Side-chain replacements in a minibinder for UPF0122 protein DHS57_07065

Target, UPF0122 protein DHS57_07065 from Erysipelotrichaceae: MQNKTIYINALLDRYGTLLTKKQLHVCNLYYVEDLSLAEIAELESVSRTAIHDIIKRSEQLLLKYENKLKIYESFLKRMKLYKEIKSIGDKEIINLIDKCIDTEI

Starting binder, 71 residues: DMEELLYAKKRAVRRQIRKLKQEMKKQAKKGGKGKNSKGYKKNAKAVAELEKIFSKLKIMLEAYRRWAAKQ

This is the structural model for those sequences.
């Protein structure tokens, strides 16, 4: 089972550009830099409640995009298939699959 | 799971940085030598070293995620 931090970071990787610049900036401080709500509020010169609301709205948008588009779920399915192919393929096939993986990450 | 461990280590380092910064705020509020005290300067140096460790953990996490994707 994947924890929330891993899951939200995976969604940020896929959908972050669909957030506003402010939403993405605040989410990066929270999820990537591991800053507290209080620390972010101080940096951005706004209330902790404002930061909390930005993060919650951003999370809701990320979940909505994934529910509709399934980009992360589909990625996980493809990665499983790539691994299976590599386990039976020769060197040339493995090299091609690694190129496919490079386009995904 | 290594990915979970790396995220946990990042959070632990950030928590230690936060604790030291809170201590530095208390030290800075003292009159007189406040920010010039040896205790404040020692904590500031420790924060700088922990920030370097945090940055390395971010790099390690990204490298692990790319490596894991190709296994």
């Amino acid at each position: 089972m994947q924890n929330k931090t891993i899951y939200i970071n995976a969604l940020l990787d896929r959908y972050g550009t669909l957030l506003t610049k402010k939403q993405l900036h605040v989410c990066n401080l929270y999820y990537v830099e591991d800053l507290s709500l209080a620390e972010i509020a101080e940096l951005e010169s706004v209330s902790r409640t404002a930061i909390h609301d930005i993060i919650k709205r951003s999370e809701q948008l990320l979940l909505k995009y994934e529910n509709k588009l399934k980009i992360y779920e589909s990625f996980l399915k493809r990665m499983k298939l790539y691994k299976e192919i590599k386990s039976i393929g020769d060197k040339e096939i493995i090299n091609l699959i690694d190129k496919c993986i490079d386009t995904e990450i | 799971d290594m990915e979970e461990l790396l995220y946990a280590k990042k959070r632990a380092v950030r928590r230690q940085i936060r604790k030291l910064k809170q201590e530095m705020k208390k030290q800075a509020k003292k009159g007189g030598k406040g920010k010039n005290s040896k205790g404040y300067k020692k904590n500031a140096k420790a924060v700088a070293e922990l920030e370097k460790i945090f940055s390395k953990l971010k790099i390690m996490l990204e490298a692990y995620r790319r490596w894991a994707a190709k296994q």

The site on the target was largely helical and rich in acidic residues. The binder's first helix ran from target T5, I6 and N9, past the stretch from V32 to L35, to E39 and E42. Its second helix met target E33 and D34, then D13, and finally K86, I101, D102 and I105.

All structures and outcomes here were computed, so statements about binding are predictions and never measurements. Each variant was made from the best design so far, the incumbent, and compared with it.

Variant 1. E3→I/R11→W/K25→M replaced binder residues that had lain against target I6, lain against target D34 and formed a salt bridge with target E42, respectively. The combination was expected to hurt binding, and the starting design remained the incumbent. I3 and W11 kept the same partners, but M25 found no lasting contact. Losing the salt bridge may have been the cost, although none of the replacements was tested alone.

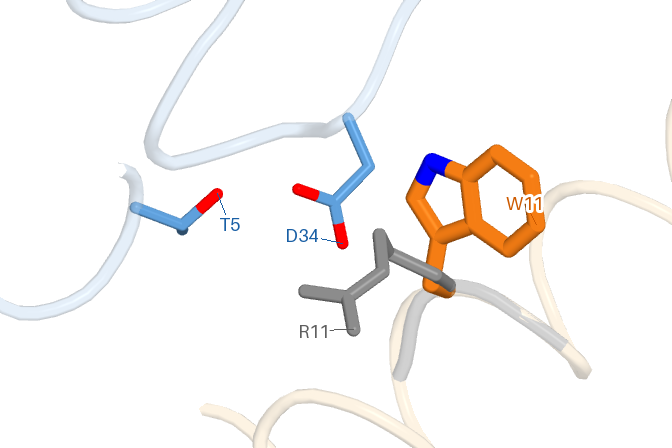
R11→W near target T5 and D34, with the old side chain in gray, the new one in orange and target residues in blue. Here and below, any dashes link polar atoms that lie close in one sampled model; the discussion ignores those that don't recur across predictions.

Variant 2. In R14→K/R18→K/K58→F, all three original residues had formed salt bridges, R14 and K58 with target E33 and R18 with target E39. R14 had also hydrogen-bonded to the target backbone at E33 and touched D34 and L35, while R18 bonded to the backbone at D34. These replacements were expected to hurt badly, and no reliable binding arrangement emerged. Lysine keeps arginine's charge but lacks its broad, flat hydrogen-bonding group, and phenylalanine cannot form a salt bridge. Either difference could have mattered.

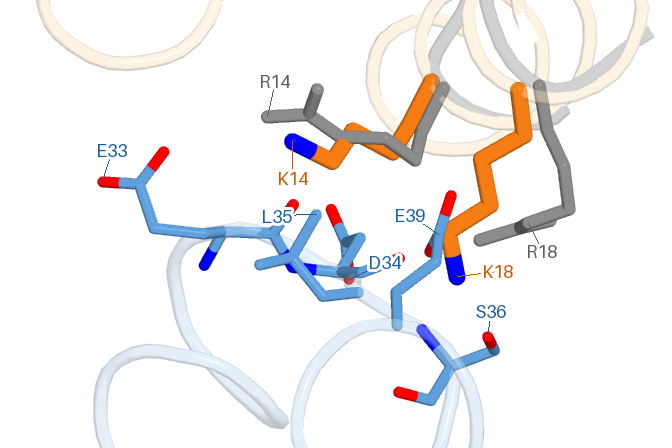
R18→K and R14→K, overlaid on the incumbent's pose, near target E33, D34, L35 and E39.

Variant 3. R14→T/F54→Q/K58→R changed both salt-bridge partners of target E33, along with the phenylalanine that had rested on target E33 and D34. Predicted binding suffered severely, and the binder could not be placed with confidence. Threonine was probably too short to reproduce the arginine's bonds, but its effect could not be separated from the other two.

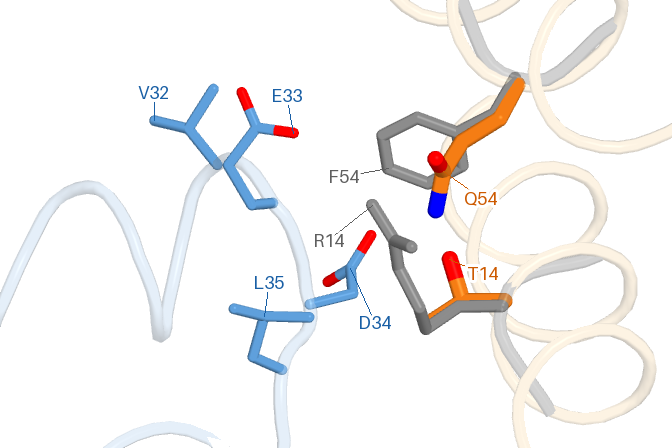
R14→T and F54→Q, overlaid on the incumbent's pose, near target V32, E33, D34 and L35.

Variant 4. R66→L replaced an arginine on the second helix that had leaned on target I105. This single change was expected to hurt a great deal. L66 still touched I105, so the contacts did not explain the loss. One possibility was that the positive charge suited the acidic surroundings even without a direct salt bridge.

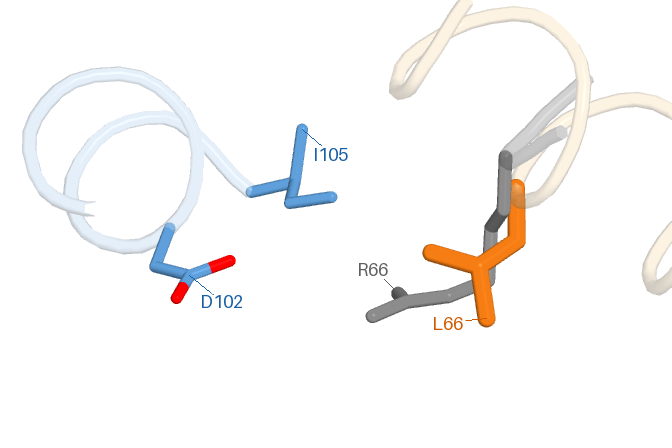
R66→L near target D102 and I105.

Variant 5. K38→P altered a second-helix residue that had made no consistent contact with the target. The expected effect was negligible, and the incumbent was kept. P38 also stayed clear of the target. Proline often disrupts helices, but it may have been tolerated because this position lay near the start of one, away from the interface.

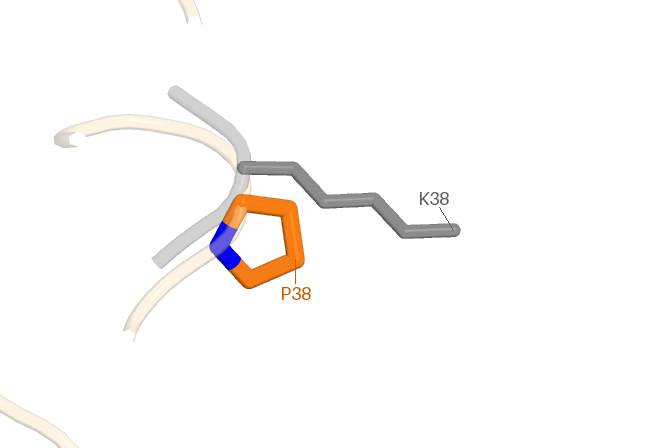
K38→P, with no target residue near enough to be drawn.

Variant 6. R14→K/R18→K/A69→Y changed the two arginines bonded to target E33, D34 and E39, plus an alanine touching target I105. A large loss of binding was expected, and the model offered no trustworthy placement. The two lysines were shared with variant 2, which cast suspicion on one or both, though the bulky tyrosine could also have contributed.

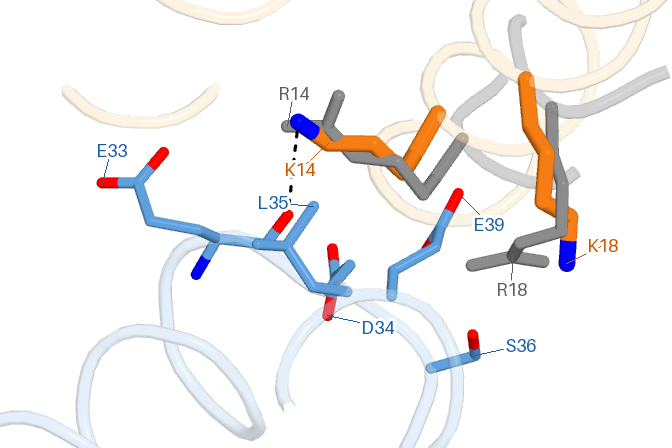
R18→K and R14→K near target E33, D34, L35 and E39.

Variant 7. F54→L/K58→E/R66→K replaced the ring lying on target E33 and D34, the lysine paired with target E33 and the arginine against target I105. Together they were expected to hurt heavily, and the binder's position became uncertain. Putting a negative charge where it would face E33 was a plausible cause, but this was not isolated.

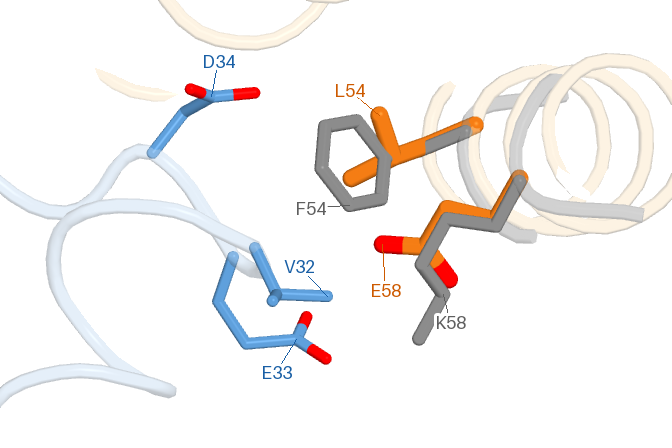
F54→L and K58→E, overlaid on the incumbent's pose, near target V32, E33 and D34.

Variant 8. F54→H exchanged the ring that had rested on target E33 and D34 for a smaller, polar one. It was expected to help, and this variant became the incumbent. H54 still lay against E33 and now made a hydrogen bond to D34. Histidine seemed to suit the acidic patch because it kept a flat packing surface while offering a hydrogen-bond donor that phenylalanine lacks.

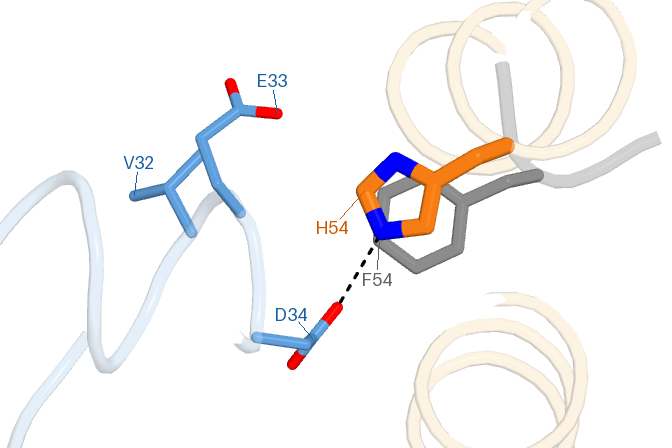
F54→H near target V32, E33 and D34.

Variant 9. K10→L replaced a lysine that had hydrogen-bonded to the backbone of target V32 and formed a salt bridge with target D34. The change was expected to hurt sharply, leaving no dependable model of the complex. Leucine's side chain can make neither interaction, which suggested that the lysine's charged tip helped anchor the first helix.

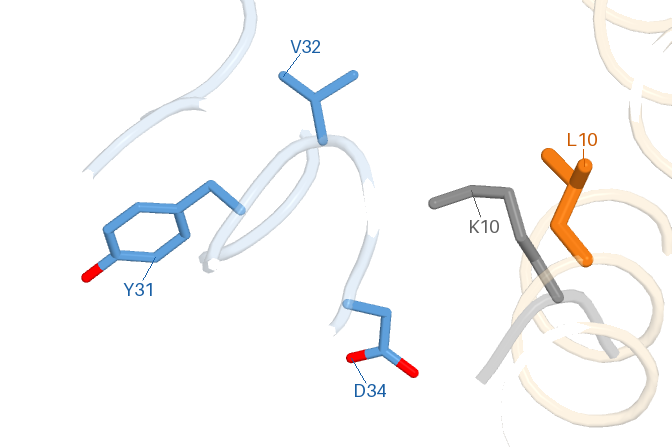
K10→L near target Y31, V32 and D34.

Variant 10. K10→R/R14→M/R66→M altered the two first-helix residues bonded to the target's V32 to D34 stretch, and the arginine beside target I105. Binding was expected to be much weaker, and the binder adopted a different pose. R10 paired with target D13 and touched V32, M14 lay on target V32 and E33, and M66 met target F75 and M79. These new contacts apparently did not make up for the lost backbone hydrogen bonds and salt bridges to E33 and D34.

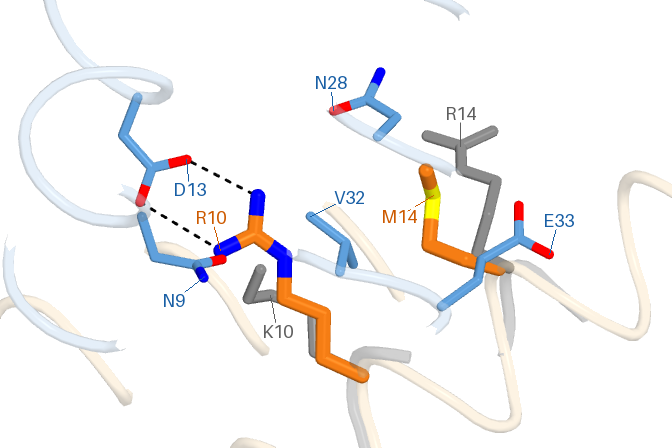
R14→M and K10→R, with the old binder overlaid on the variant's pose, near target N9, D13, V32 and E33.

Variant 11. R65→E reversed the charge of a binder residue that had formed a salt bridge with target D13 while sitting close to the target's own R14. This was expected to hurt greatly. E65 only grazed target F75 and I105. Binder K70 gained contact with target D98, but binder K58 and A69 lost their packing on target E33 and I105. Pairing with D13 probably mattered more than avoiding the nearby positive charge.

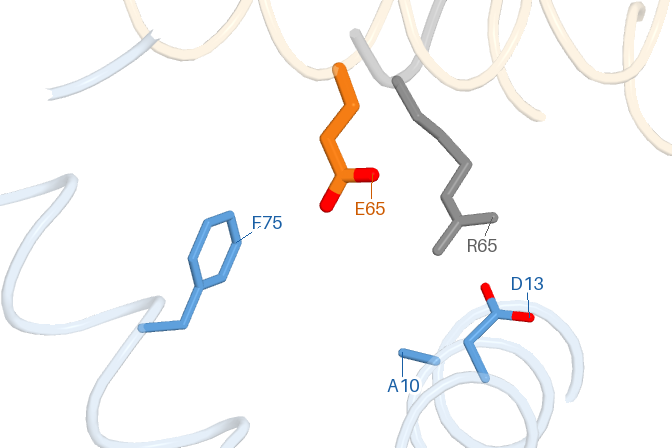
R65→E near target A10, D13 and F75.

Variant 12. R18→G removed a side chain that had hydrogen-bonded to the backbone of target D34 and both touched and paired with target E39. Little change in binding was expected, so the incumbent stood. G18 hardly reached E39, but binder R15 took over both the backbone bond and the salt bridge. This neighboring arginine probably covered the loss, which made R14→K the stronger suspect in variants 2 and 6.

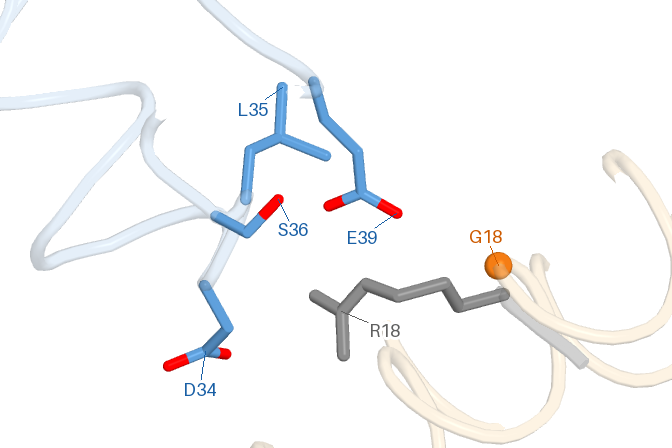
R18→G near target D34, L35, S36 and E39.

Variant 13. R14→W/K58→T/A69→I replaced the two residues that had packed and paired with target E33, and the alanine against target I105. The set was expected to do serious harm, and no convincing docked structure resulted. Leaving E33 without either positive partner was a likely reason, while the effect of I69 could not be judged separately.

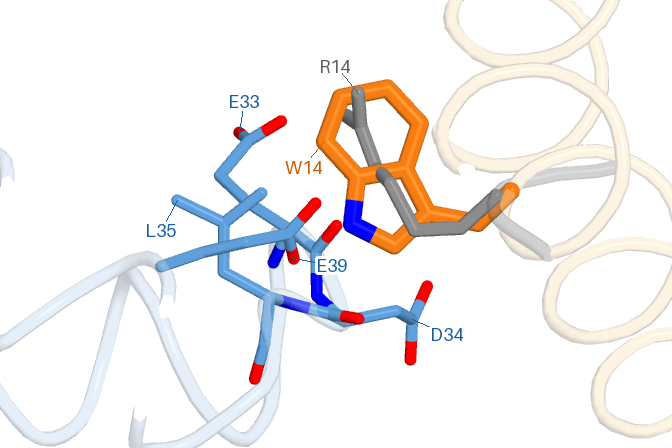
R14→W, overlaid on the incumbent's pose, near target E33, D34, L35 and E39.

Variant 14. A69→L enlarged a small side chain whose only partner had been target I105. The leucine was expected to help, and it joined H54 in the new incumbent. L69 reached target F75 and M79 as well as I105, and binder K70 gained contact with target D98. The larger side chain probably covered a hydrophobic patch that alanine had left partly exposed. Tyrosine and isoleucine had been tried here only alongside replacements of binder R14, so they offered no fair comparison.

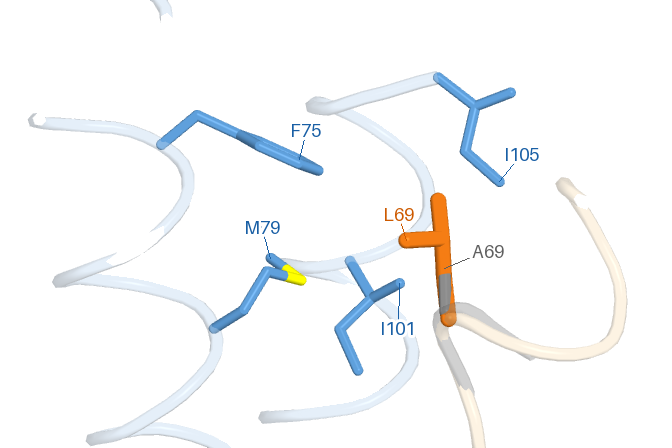
A69→L near target F75, M79, I101 and I105.

Variant 15. D1→S/R11→A/R65→K changed a terminal residue with no regular target contact, the arginine lying on target D34 and the arginine paired with target D13. Taken together, they were expected to help, and all three were carried forward. S1 stayed off the target, A11 only brushed D34, and K65 kept the salt bridge to D13. The unfavorable approach of position 65 to target R14 disappeared, although binder E62 now sat near the like-charged D13. Relief of repulsion at position 65 might have explained the gain, but no single replacement could be credited.

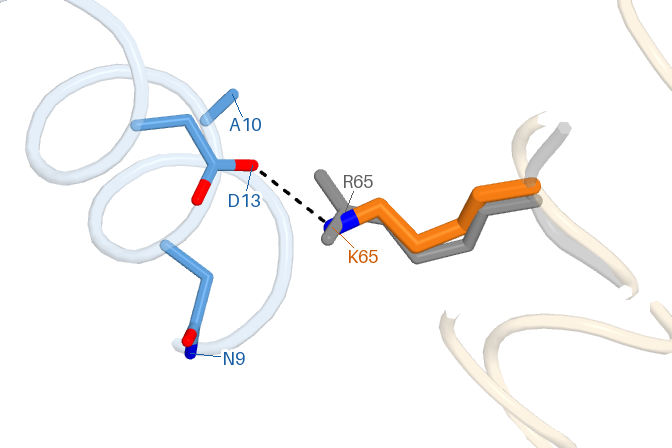
R65→K near target N9, A10 and D13.

Variant 16. K70→H replaced a lysine that had lain against target D98 and I101, paired with target D102 and hydrogen-bonded through its backbone to target K86. It was expected neither to help nor to hurt appreciably, and K70 was retained. H70 preserved the packing and the backbone bond, and met D102 with a hydrogen bond instead of a salt bridge. Binder E62 also ceased to crowd target D13. A full positive charge seemed optional here when the other contacts survived.

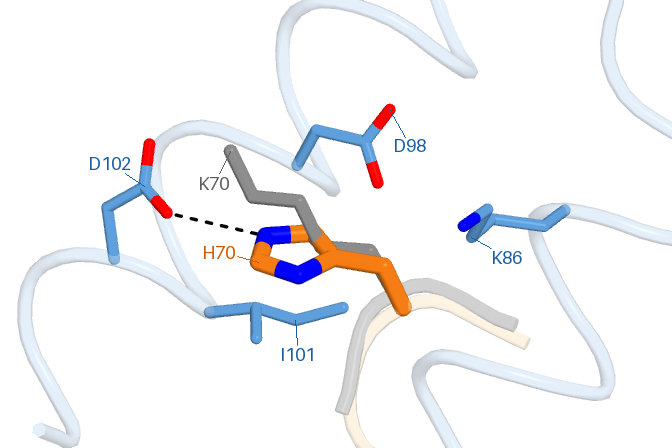
K70→H near target K86, D98, I101 and D102.

Variant 17. H54→N put a small amide in place of the ring that had rested on target E33 and hydrogen-bonded to target D34. The prediction was that it would hurt considerably. N54 held no stable contact, binder R14 lost its salt bridge to E33, and binder K58 lost its packing there. Binder E62 no longer sat near target D13, to no evident benefit. Polarity alone therefore seemed insufficient, and a ring at position 54 may have supported the neighboring contacts.

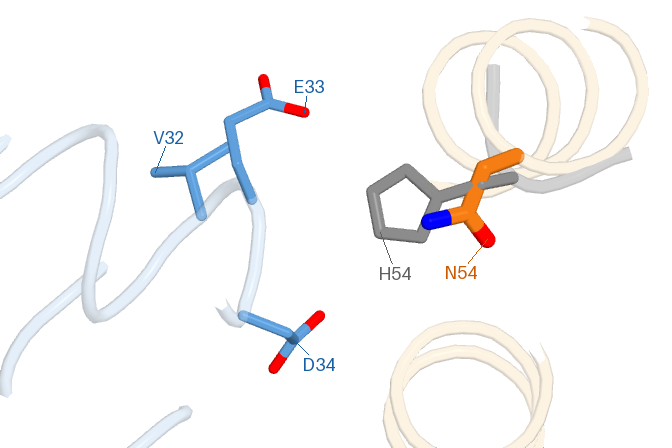
H54→N near target V32, E33 and D34.

Variant 18. A11→R restored the original arginine where alanine had made only glancing contact with target D34. Expected binding was essentially unchanged, and A11 stayed. R11 lay against D34 again, but that contact seemed to add little. This suggested that the gain in variant 15 had come from R65→K, D1→S or both.

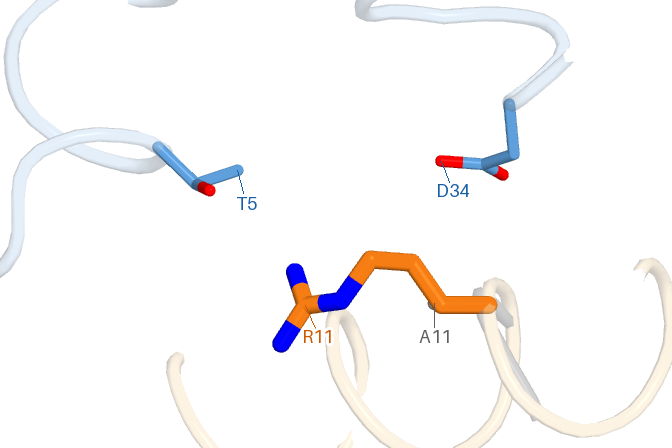
A11→R near target T5 and D34.

The best design overall was variant 15, carrying D1→S/R11→A/F54→H/R65→K/A69→L. It was predicted to bind far better than the starting design, with a confidently modelled interface.

Final binder: SMEELLYAKKAAVRRQIRKLKQEMKKQAKKGGKGKNSKGYKKNAKAVAELEKIHSKLKIMLEAYKRWALKQ

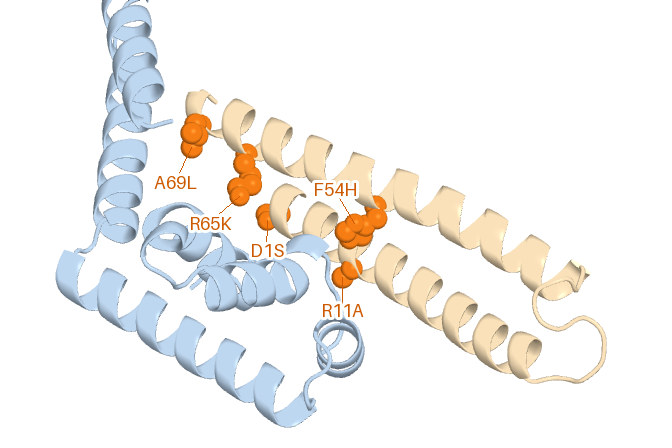
The whole final complex, with the target in pale blue, the binder in pale orange and side chains that differ from the start as orange spheres.

The predictions favored a binder that surrounded the target's V32 to L35 stretch with positive charges and hydrogen-bond donors. Binder K10 and R14 bonded to both its backbone and its acidic side chains, and K58 paired with target E33. The case for K10 rested on a single replacement, whereas R14 and K58 were only ever changed in combination. Position 54 did best with histidine, a ring able to pack on target E33 and bond to D34.

Farther along the second helix, the predictions favored a positive residue at 65 facing target D13, arginine at 66, and leucine at 69 against target F75, M79, I101 and I105. At the edges, binder E3, E4 and Y7 covered target I6, and binder K25 paired with target E42, though their individual worth was not established. There was latitude at binder positions 11, 38 and 70, and at 18 when R15 could stand in.

The predictions argued against leucine at 10 or 66, asparagine at 54 and a negative charge at 65. They also discouraged combinations that disturbed binder R14 or stripped target E33 of its positive partners.